The binder covered a largely helical surface of the RNA polymerase subunit sigma-70 from Sellimonas intestinalis, where exposed hydrophobic side chains lay among charged ones. Every structure and every effect on binding described here was computed, and none was measured.

The target sequence was: MDKKILEDYIDACEFIKETEAEIKKLEMKKRFVQDKVRGSNPDWPYEERSFSLGGSVETAADAFTLAREKRILEEQRKVASDLKLGVEEWMKEIPFRMQRIIRYKFFNRLSWEEVAMLMGQKCTAGSVRMEYQRFMEEN

The starting design, an 82-residue minibinder, was: SRRGLSRRQRRRLRRLEREVRKSARKLEQLARLLVLARQNLRAARGSSPIIQRFARIQLRITREDYGAVARQLAREVAELAQ

Computed backbone of the complex, before any changes:
Amino acid sequence: MDKKILEDYIDACEFIKETEAEIKKLEMKKRFVQDKVRGSNPDWPYEERSFSLGGSVETAADAFTLAREKRILEEQRKVASDLKLGVEEWMKEIPFRMQRIIRYKFFNRLSWEEVAMLMGQKCTAGSVRMEYQRFMEEN
Amino acid sequence: SRRGLSRRQRRRLRRLEREVRKSARKLEQLARLLVLARQNLRAARGSSPIIQRFARIQLRITREDYGAVARQLAREVAELAQ
Repeated sequence: MDKKILEDYIDACEFIKETEAEIKKLEMKKRFVQDKVRGSNPDWPYEERSFSLGGSVETAADAFTLAREKRILEEQRKVASDLKLGVEEWMKEIPFRMQRIIRYKFFNRLSWEEVAMLMGQKCTAGSVRMEYQRFMEEN
Repeated sequence: SRRGLSRRQRRRLRRLEREVRKSARKLEQLARLLVLARQNLRAARGSSPIIQRFARIQLRITREDYGAVARQLAREVAELAQ
């Protein structure tokens, strides 16, 4: 096992974040269109005209794009899960302290400041990050 | 022929025409996305294996969508011609 498996896992997670952000953007756009249609109906609860727009071309195009992004995300997550299994095997070969740092930072997705808080009173975000970086450079 | 069509037949024809236009727009968008996906895969040459793998995932899923919409458009066009 090689440290490159962890680097690959980190790269995969960064791409996944981009796909998740696109999905969130599309979901927020869908909610805005629905809220605008509802909010422009002066006769609530008599809003038949507002809800009858649910099949609009714009809404259908957004749903199609959203479904495709979700399929991409699902495939990306499968790749990341396989990489994570390899990372778990690689971590059996490294010091337990570094295993904790890697789990906090990359599995639990904490900031370096949060990792430092968990590692103890004498750690700072900078010191823990440098410790990780030096470890990766030497191994 | 259009001459002699019932009101019901005219409504069906207009509905089919709308569906054809919708499918054609989707296909055009997907064609552009395929160009971008192929460019991204070429640009990923020399990058890490994971970057290349994610570019291939995007290309494959986009190609699958293109094929599905193309088949749907072909069916809608065939139905309209009847």

The binder's second helix ran from target Ala12 and Phe15 past Arg71 and Arg68 to Phe64, which its first helix also touched. A script chose the mutations, all in the binder, and each mutant was compared with its parent, the best design up to that point.

As a result of glutamine in place of Pro49, valine in place of Ile61 and tyrosine in place of Val69, much predicted affinity was lost. Ile61 had rested against target Arg68, Arg71 and Ile72, and the shorter valine no longer reached Arg68. Tyr69 still met target Phe64, but binder Lys26 and Asp65 lost it, so the damage may have been distributed.

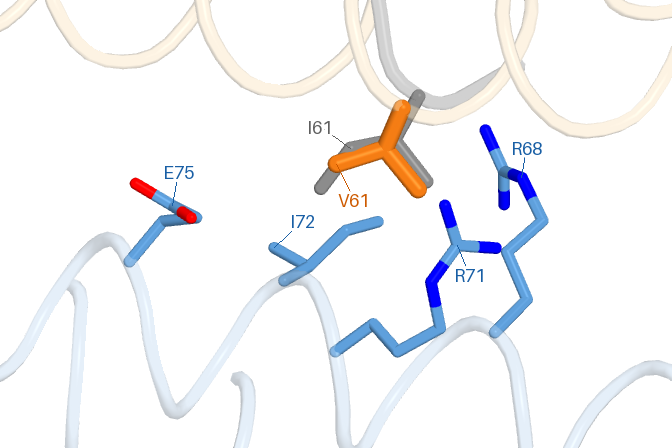
Valine in place of Ile61 near target Arg68, Arg71 and Ile72, with the old side chain gray, the new one orange and target residues blue. Here and below, any dashes link polar atoms that lie close in one sampled model; the discussion ignores those that don't recur across predictions.

Introducing methionine in place of Leu30, arginine in place of Ile51 and alanine in place of Ile57 greatly lowered the predicted affinity. The original residues had contacted target Phe64, Phe15 and Glu75, respectively. No reliable complex was obtained, so the cause could not be localized.

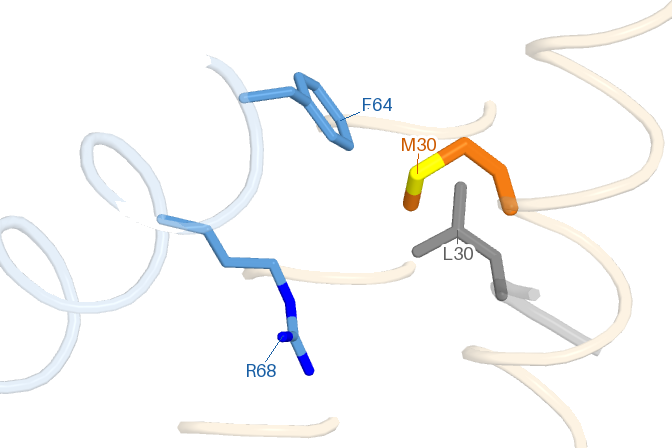
Methionine in place of Leu30, beside target Phe64 and Arg68.

Alanine in place of Ile50, threonine in place of Phe54 and lysine in place of Glu64 rendered the modelled binder far less sticky. Ile50 and Phe54 had together covered target Ala12, Phe15, Val79 and Leu83. The mutant could not be placed with confidence, plausibly because smaller side chains left this hydrophobic patch bare.

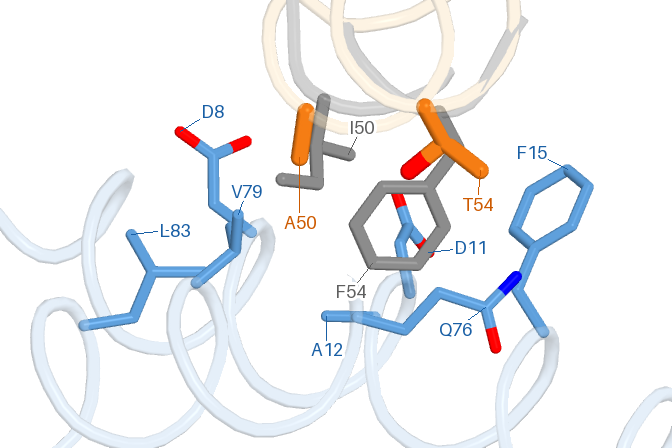
Threonine in place of Phe54 and alanine in place of Ile50, overlaid on the parent's pose near target Ala12, Phe15 and Leu83.

With leucine in place of Arg25, alanine in place of Pro49 and glutamine in place of Asp65, predicted binding fell sharply. The first two positions had only grazed the target. Gln65 kept the aspartate's packing but lost its salt bridges to target Arg68 and Arg71, and binder Arg60 now lay near Arg71, a possible source of repulsion.

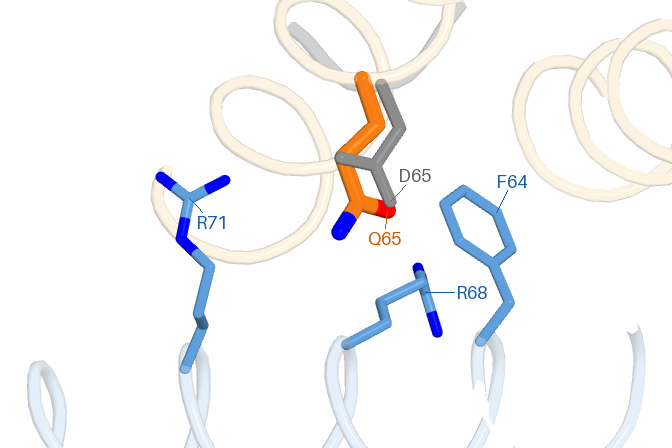
Glutamine in place of Asp65, with target Phe64, Arg68 and Arg71.

Our calculations indicated that glutamine in place of Arg53, valine in place of Ile57 and glutamate in place of Asp65 strongly disfavored complex formation. The original residues had touched target Val79, Glu75 and the Arg68 region, respectively. Charge was conserved at position 65, yet no dependable binding mode emerged to explain the loss.

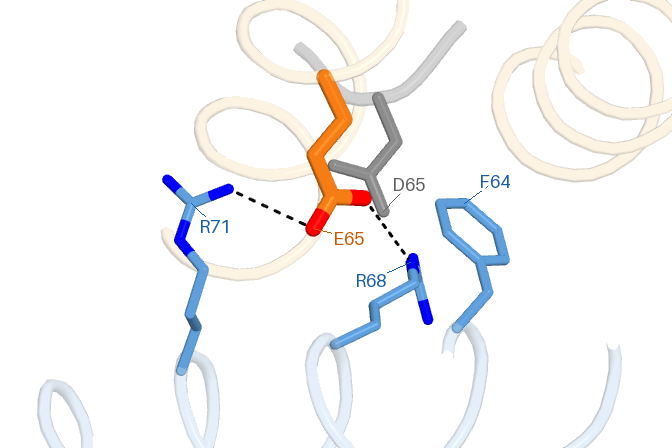
Glutamate in place of Asp65, near target Arg68 and Arg71.

As a result of glutamate in place of Gln39, glycine in place of Phe54 and threonine in place of Ile61, predicted affinity dropped steeply. Gln39 had made no stable contact, whereas Phe54 and Ile61 had covered target Phe15 and Ile72. The pose became uncertain, perhaps because nonpolar surface was removed and glycine tends to destabilize helices.

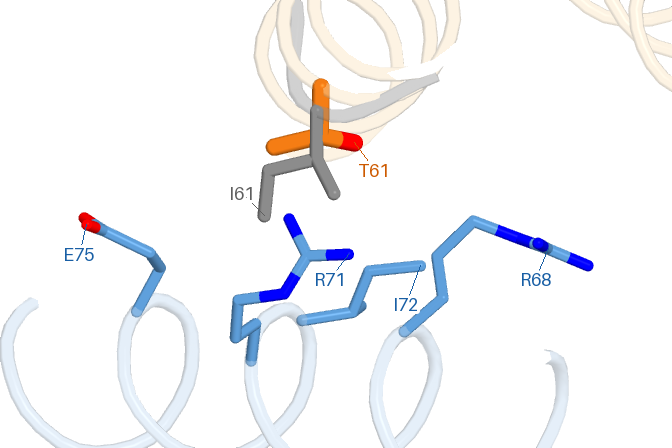
Threonine in place of Ile61, superposed on the parent's pose beside target Arg68, Arg71 and Ile72.

Introducing leucine in place of both Lys26 and Phe54, with valine in place of Ile57, lowered the predicted affinity. All three kept their target partners, and Leu54 added a hydrogen bond involving the backbone to target Gln76. However, binder Ile50 left target Asp11 and Ala12, and binder Asp65 lost its salt bridge to target Arg68, suggesting a poorer overall fit.

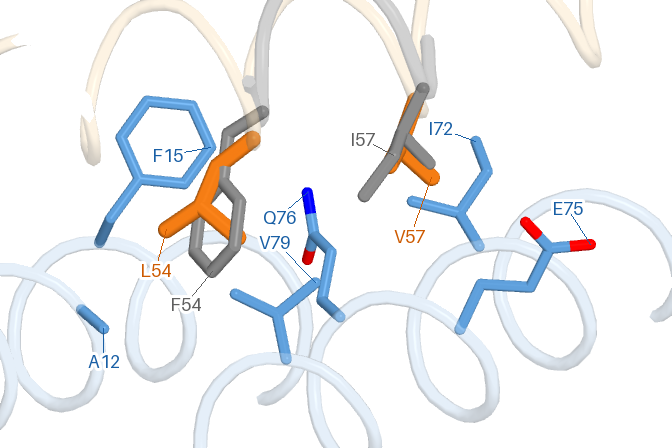
Leucine in place of Phe54 and valine in place of Ile57, near target Phe15, Ile72 and Gln76.

Isoleucine in place of Lys26 and phenylalanine in place of Leu33 made the modelled binder stickier, and this mutant became the parent. Ile26 touched target Ala61 as well as Phe64, while Phe33 lay against target Thr65 and Arg68, which the leucine had only brushed. Binder Arg25 also paired with target Glu58. Broader packing by the first helix probably helped, although neither mutation was tested alone.

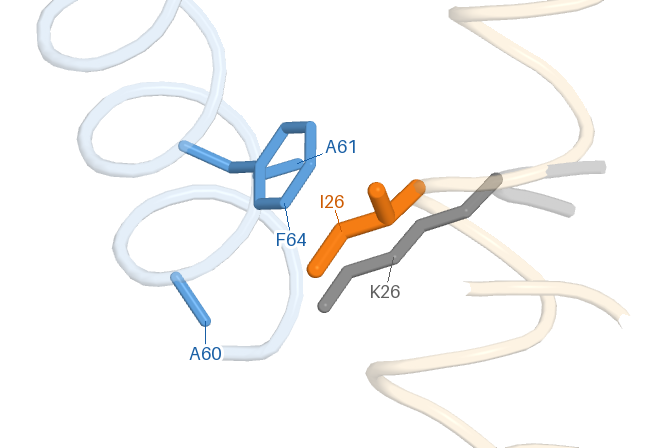
Isoleucine in place of Lys26, with target Ala60, Ala61 and Phe64.

With tyrosine in place of Arg18 and threonine in place of Glu76, predicted binding stayed about level, and the parent was retained. Neither original residue had held a steady contact. Tyr18 hydrogen-bonded to target Ser56 and rested on Val57, but binder Lys22 lost Val57, possibly cancelling any gain.

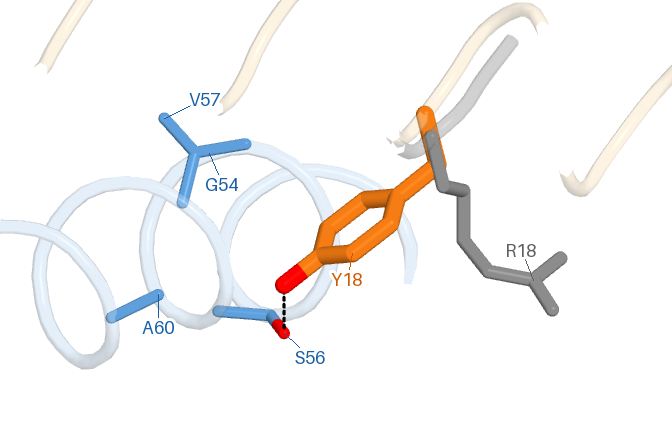
Tyrosine in place of Arg18, near target Ser56 and Val57.

Leucine in place of Arg18, methionine in place of Phe33 and tyrosine in place of Gln58 were together calculated to be roughly neutral toward complex formation. Tyr58 engaged target Arg68 and Ile72, which glutamine had scarcely reached, and hydrogen-bonded to the arginine. Met33 gave up target Thr65, however, and Leu18 only skimmed the surface.

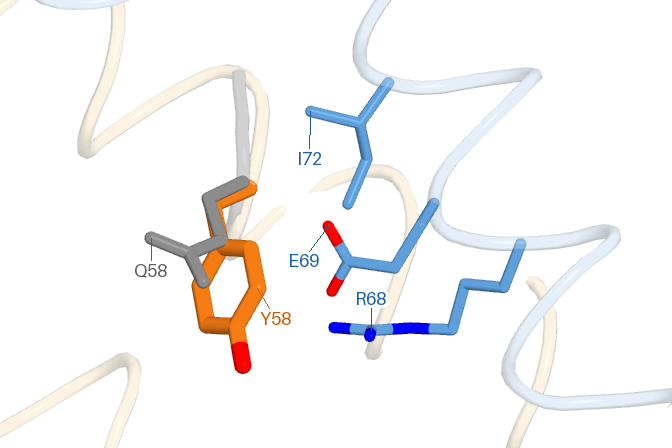
Tyrosine in place of Gln58, beside target Arg68 and Ile72.

As a result of methionine in place of Arg25 and histidine in place of Phe54, predicted affinity was lost. Met25 reached target Ala61 but forfeited the salt bridge to Glu58. His54 kept target Phe15 and hydrogen-bonded to Gln76, which apparently did not repay its lost packing on Ala12 and Val79.

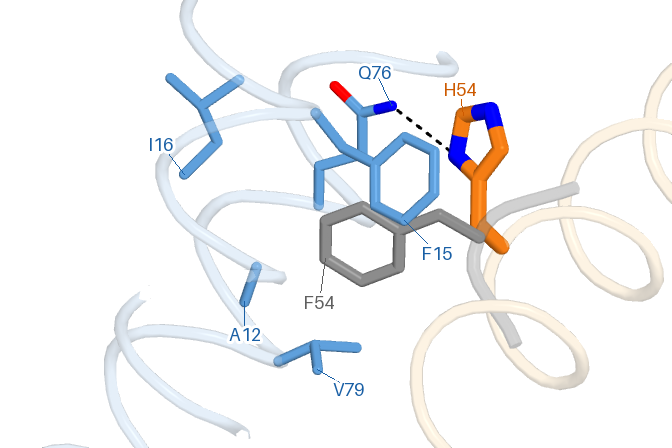
Histidine in place of Phe54, among target Ala12, Phe15, Gln76 and Val79.

Introducing tyrosine in place of Arg2, alanine in place of Lys22 and valine in place of Ile50 left the predicted affinity about the same. Position 2 remained off the interface, and Ala22 gave up most of the lysine's contact with target Val57 and Ala60. Val50 lost target Asp11 but kept Asp8, Ala12 and Leu83, so a smaller branched side chain seemed sufficient.

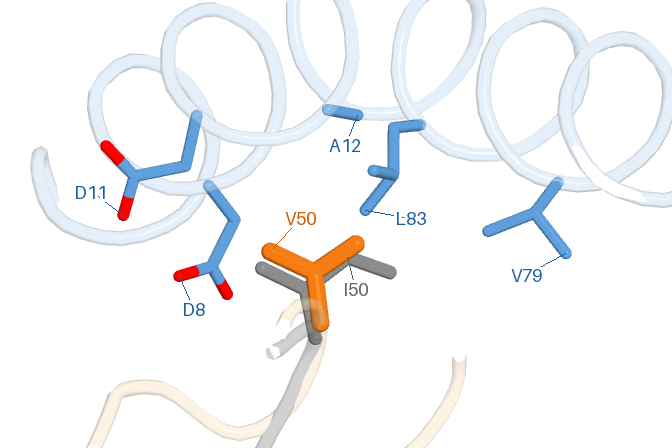
Valine in place of Ile50 near target Asp8, Ala12 and Leu83, with the parent overlaid on the mutant's pose.

Aspartate in place of Gln29 and leucine in place of Asp65 rendered the modelled binder no more or less sticky. Asp29 lost the hydrogen bond to target Thr65. Leu65 exchanged the salt bridge to target Arg71 for packing against Pro45 and Arg68 while keeping Phe64, suggesting that nonpolar contact could stand in for charge here.

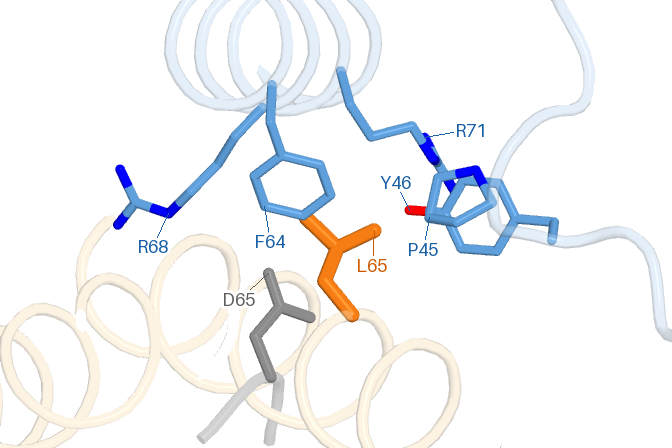
Leucine in place of Asp65, with target Pro45, Phe64, Arg68 and Arg71.

With valine in place of Ile51, tyrosine in place of Phe54 and aspartate in place of Ile61, predicted binding fell greatly. Ile51 and Phe54 had shared target Phe15, and Ile61 had lain on Ile72 and Glu75. No trustworthy pose was found, although a carboxylate would be expected to suit neither of those last two neighbors.

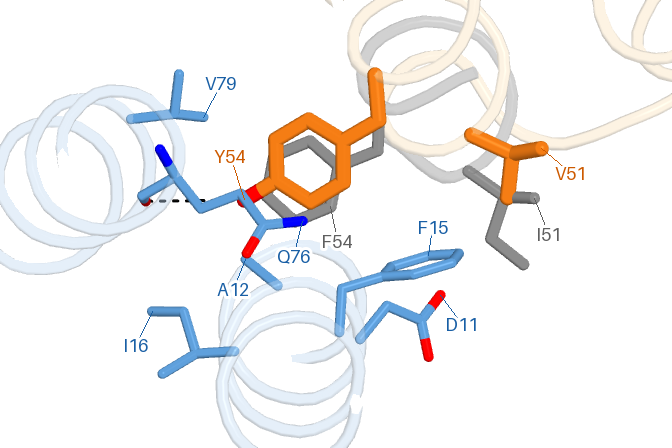
Tyrosine in place of Phe54 and valine in place of Ile51, near target Ala12, Phe15 and Gln76.

Our calculations indicated that serine in place of Arg21 and tyrosine in place of Arg25 were close to neutral for complex formation. Position 21 remained marginal. Tyr25 lost the salt bridge to target Glu58 but spread over Val57 and Ala61, which may have compensated.

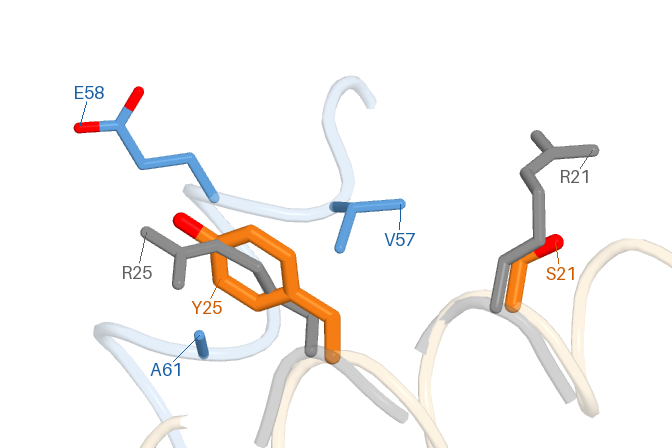
Tyrosine in place of Arg25 and serine in place of Arg21, beside target Val57, Glu58 and Ala61.

As a result of phenylalanine in place of both Arg25 and Leu30, and methionine in place of Phe33, predicted affinity declined. Phe25 packed much as tyrosine had, and Met33 kept target Thr65 and Arg68. Phe30 added target Arg68 to its contact with Phe64, while binder Asp65 lost Phe64, so crowding was a possible cause.

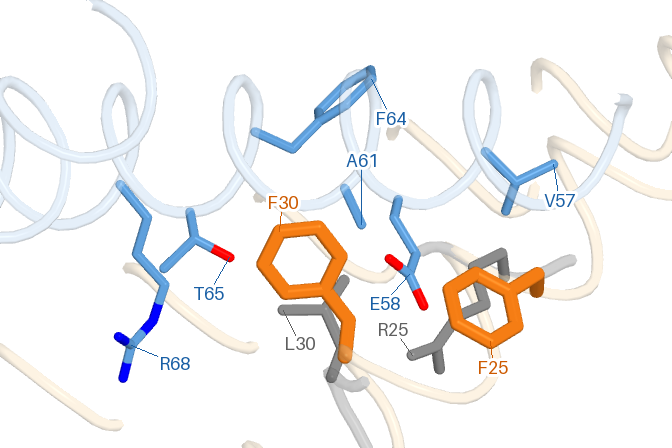
Phenylalanine in place of Arg25 and Leu30, with target Val57, Ala61, Phe64 and Arg68.

Introducing valine in place of Leu30 and lysine in place of Phe54 roughly preserved the predicted affinity. Val30 still met target Phe64. Lys54 lost target Ala12, Gln76 and Val79, but lay along Phe15 and formed a salt bridge with Glu18, which perhaps offset the missing ring.

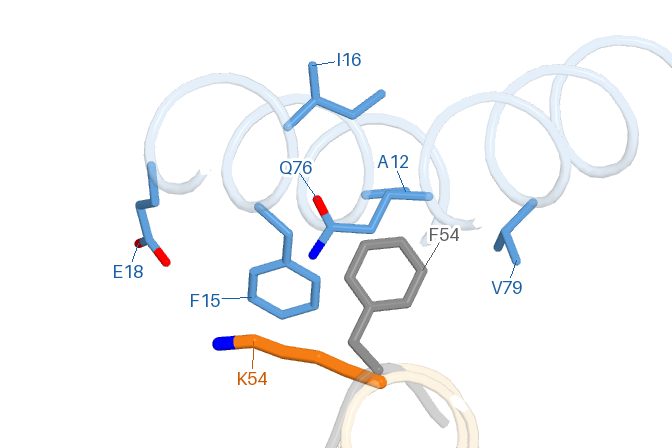
Lysine in place of Phe54, near target Phe15 and Glu18.

Valine in place of Ile50, glutamate in place of Gln58 and threonine in place of Glu76 made the modelled binder stickier, and this mutant became the parent. Binder Glu58 turned a glancing contact into a salt bridge with target Arg68 and packing on Ile72. Val50 kept target Asp8, Ala12 and Leu83, and Thr76 stayed clear. Both had appeared in neutral mutants, so Glu58 was the likeliest contributor, though it was not isolated.

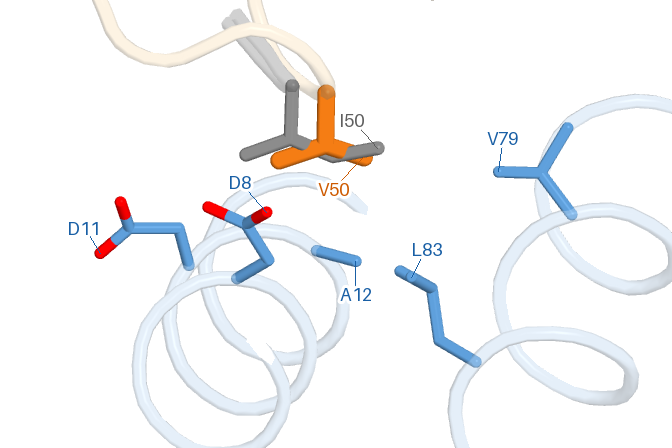
Valine in place of Ile50, with target Asp8, Ala12 and Leu83.

With isoleucine in place of Arg53, glutamine in place of Phe54 and asparagine in place of Asp65, predicted binding fell sharply. Ile53 kept target Val79. Gln54 hydrogen-bonded to target Gln76 but abandoned Ala12, Ile16 and Val79, and Asn65 reduced the salt bridge with target Arg71 to a hydrogen bond. Either loss could have contributed.

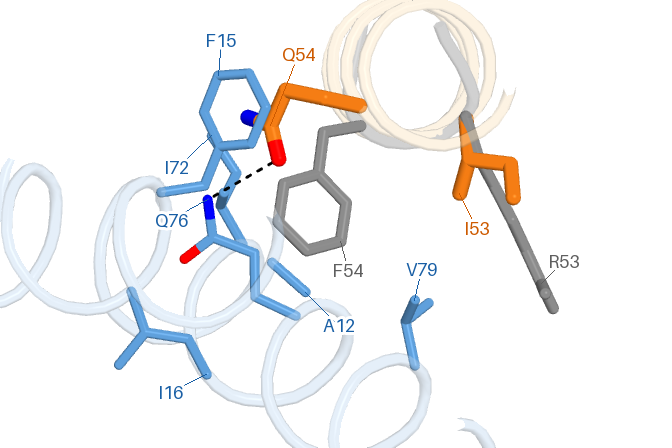
Glutamine in place of Phe54 and isoleucine in place of Arg53, near target Phe15, Gln76 and Val79.

The best design carried Ile26, Phe33, Val50, Glu58 and Thr76, and was predicted to bind far better than the starting design, with a confidently modelled interface.

Its sequence was: SRRGLSRRQRRRLRRLEREVRKSARILEQLARFLVLARQNLRAARGSSPVIQRFARIELRITREDYGAVARQLARTVAELAQ

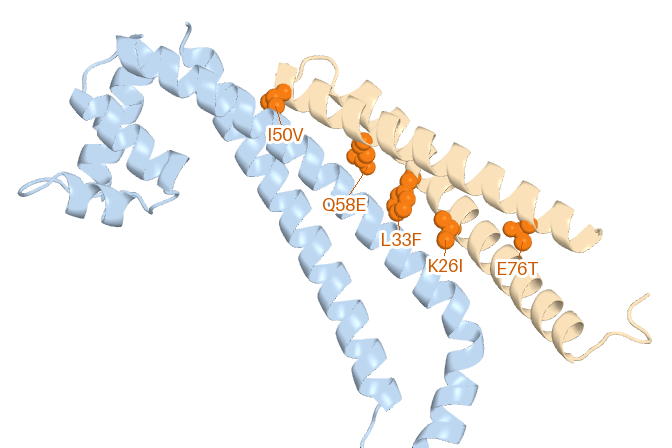
The final complex, with the target pale blue, the binder pale orange and side chains that differ from the start as orange spheres.

Overall, the predictions favored nonpolar cover of two target patches. Binder Val50, Ile51 and Phe54 covered the one around Ala12 and Phe15, while Ile26, Leu30 and Val69 gathered on the one around Phe64, with Phe33 alongside. Between them, binder Ile61 lay on target Ile72, and complementary charges paired binder Glu58, Arg60 and Asp65 with target Arg68, Glu75 and Arg71, respectively.

Because mutations came in groups, the cautions were inferences. The predictions favored keeping phenylalanine at binder position 54, where only lysine, reaching target Glu18, appeared without a loss. Position 65 appeared to accept aspartate or leucine, whereas mutants with glutamine, asparagine or glutamate fared poorly. The calculations also argued against smaller or polar residues at position 61, smaller ones at 57 and extra bulk at 30, and added contacts at the rim brought no evident benefit.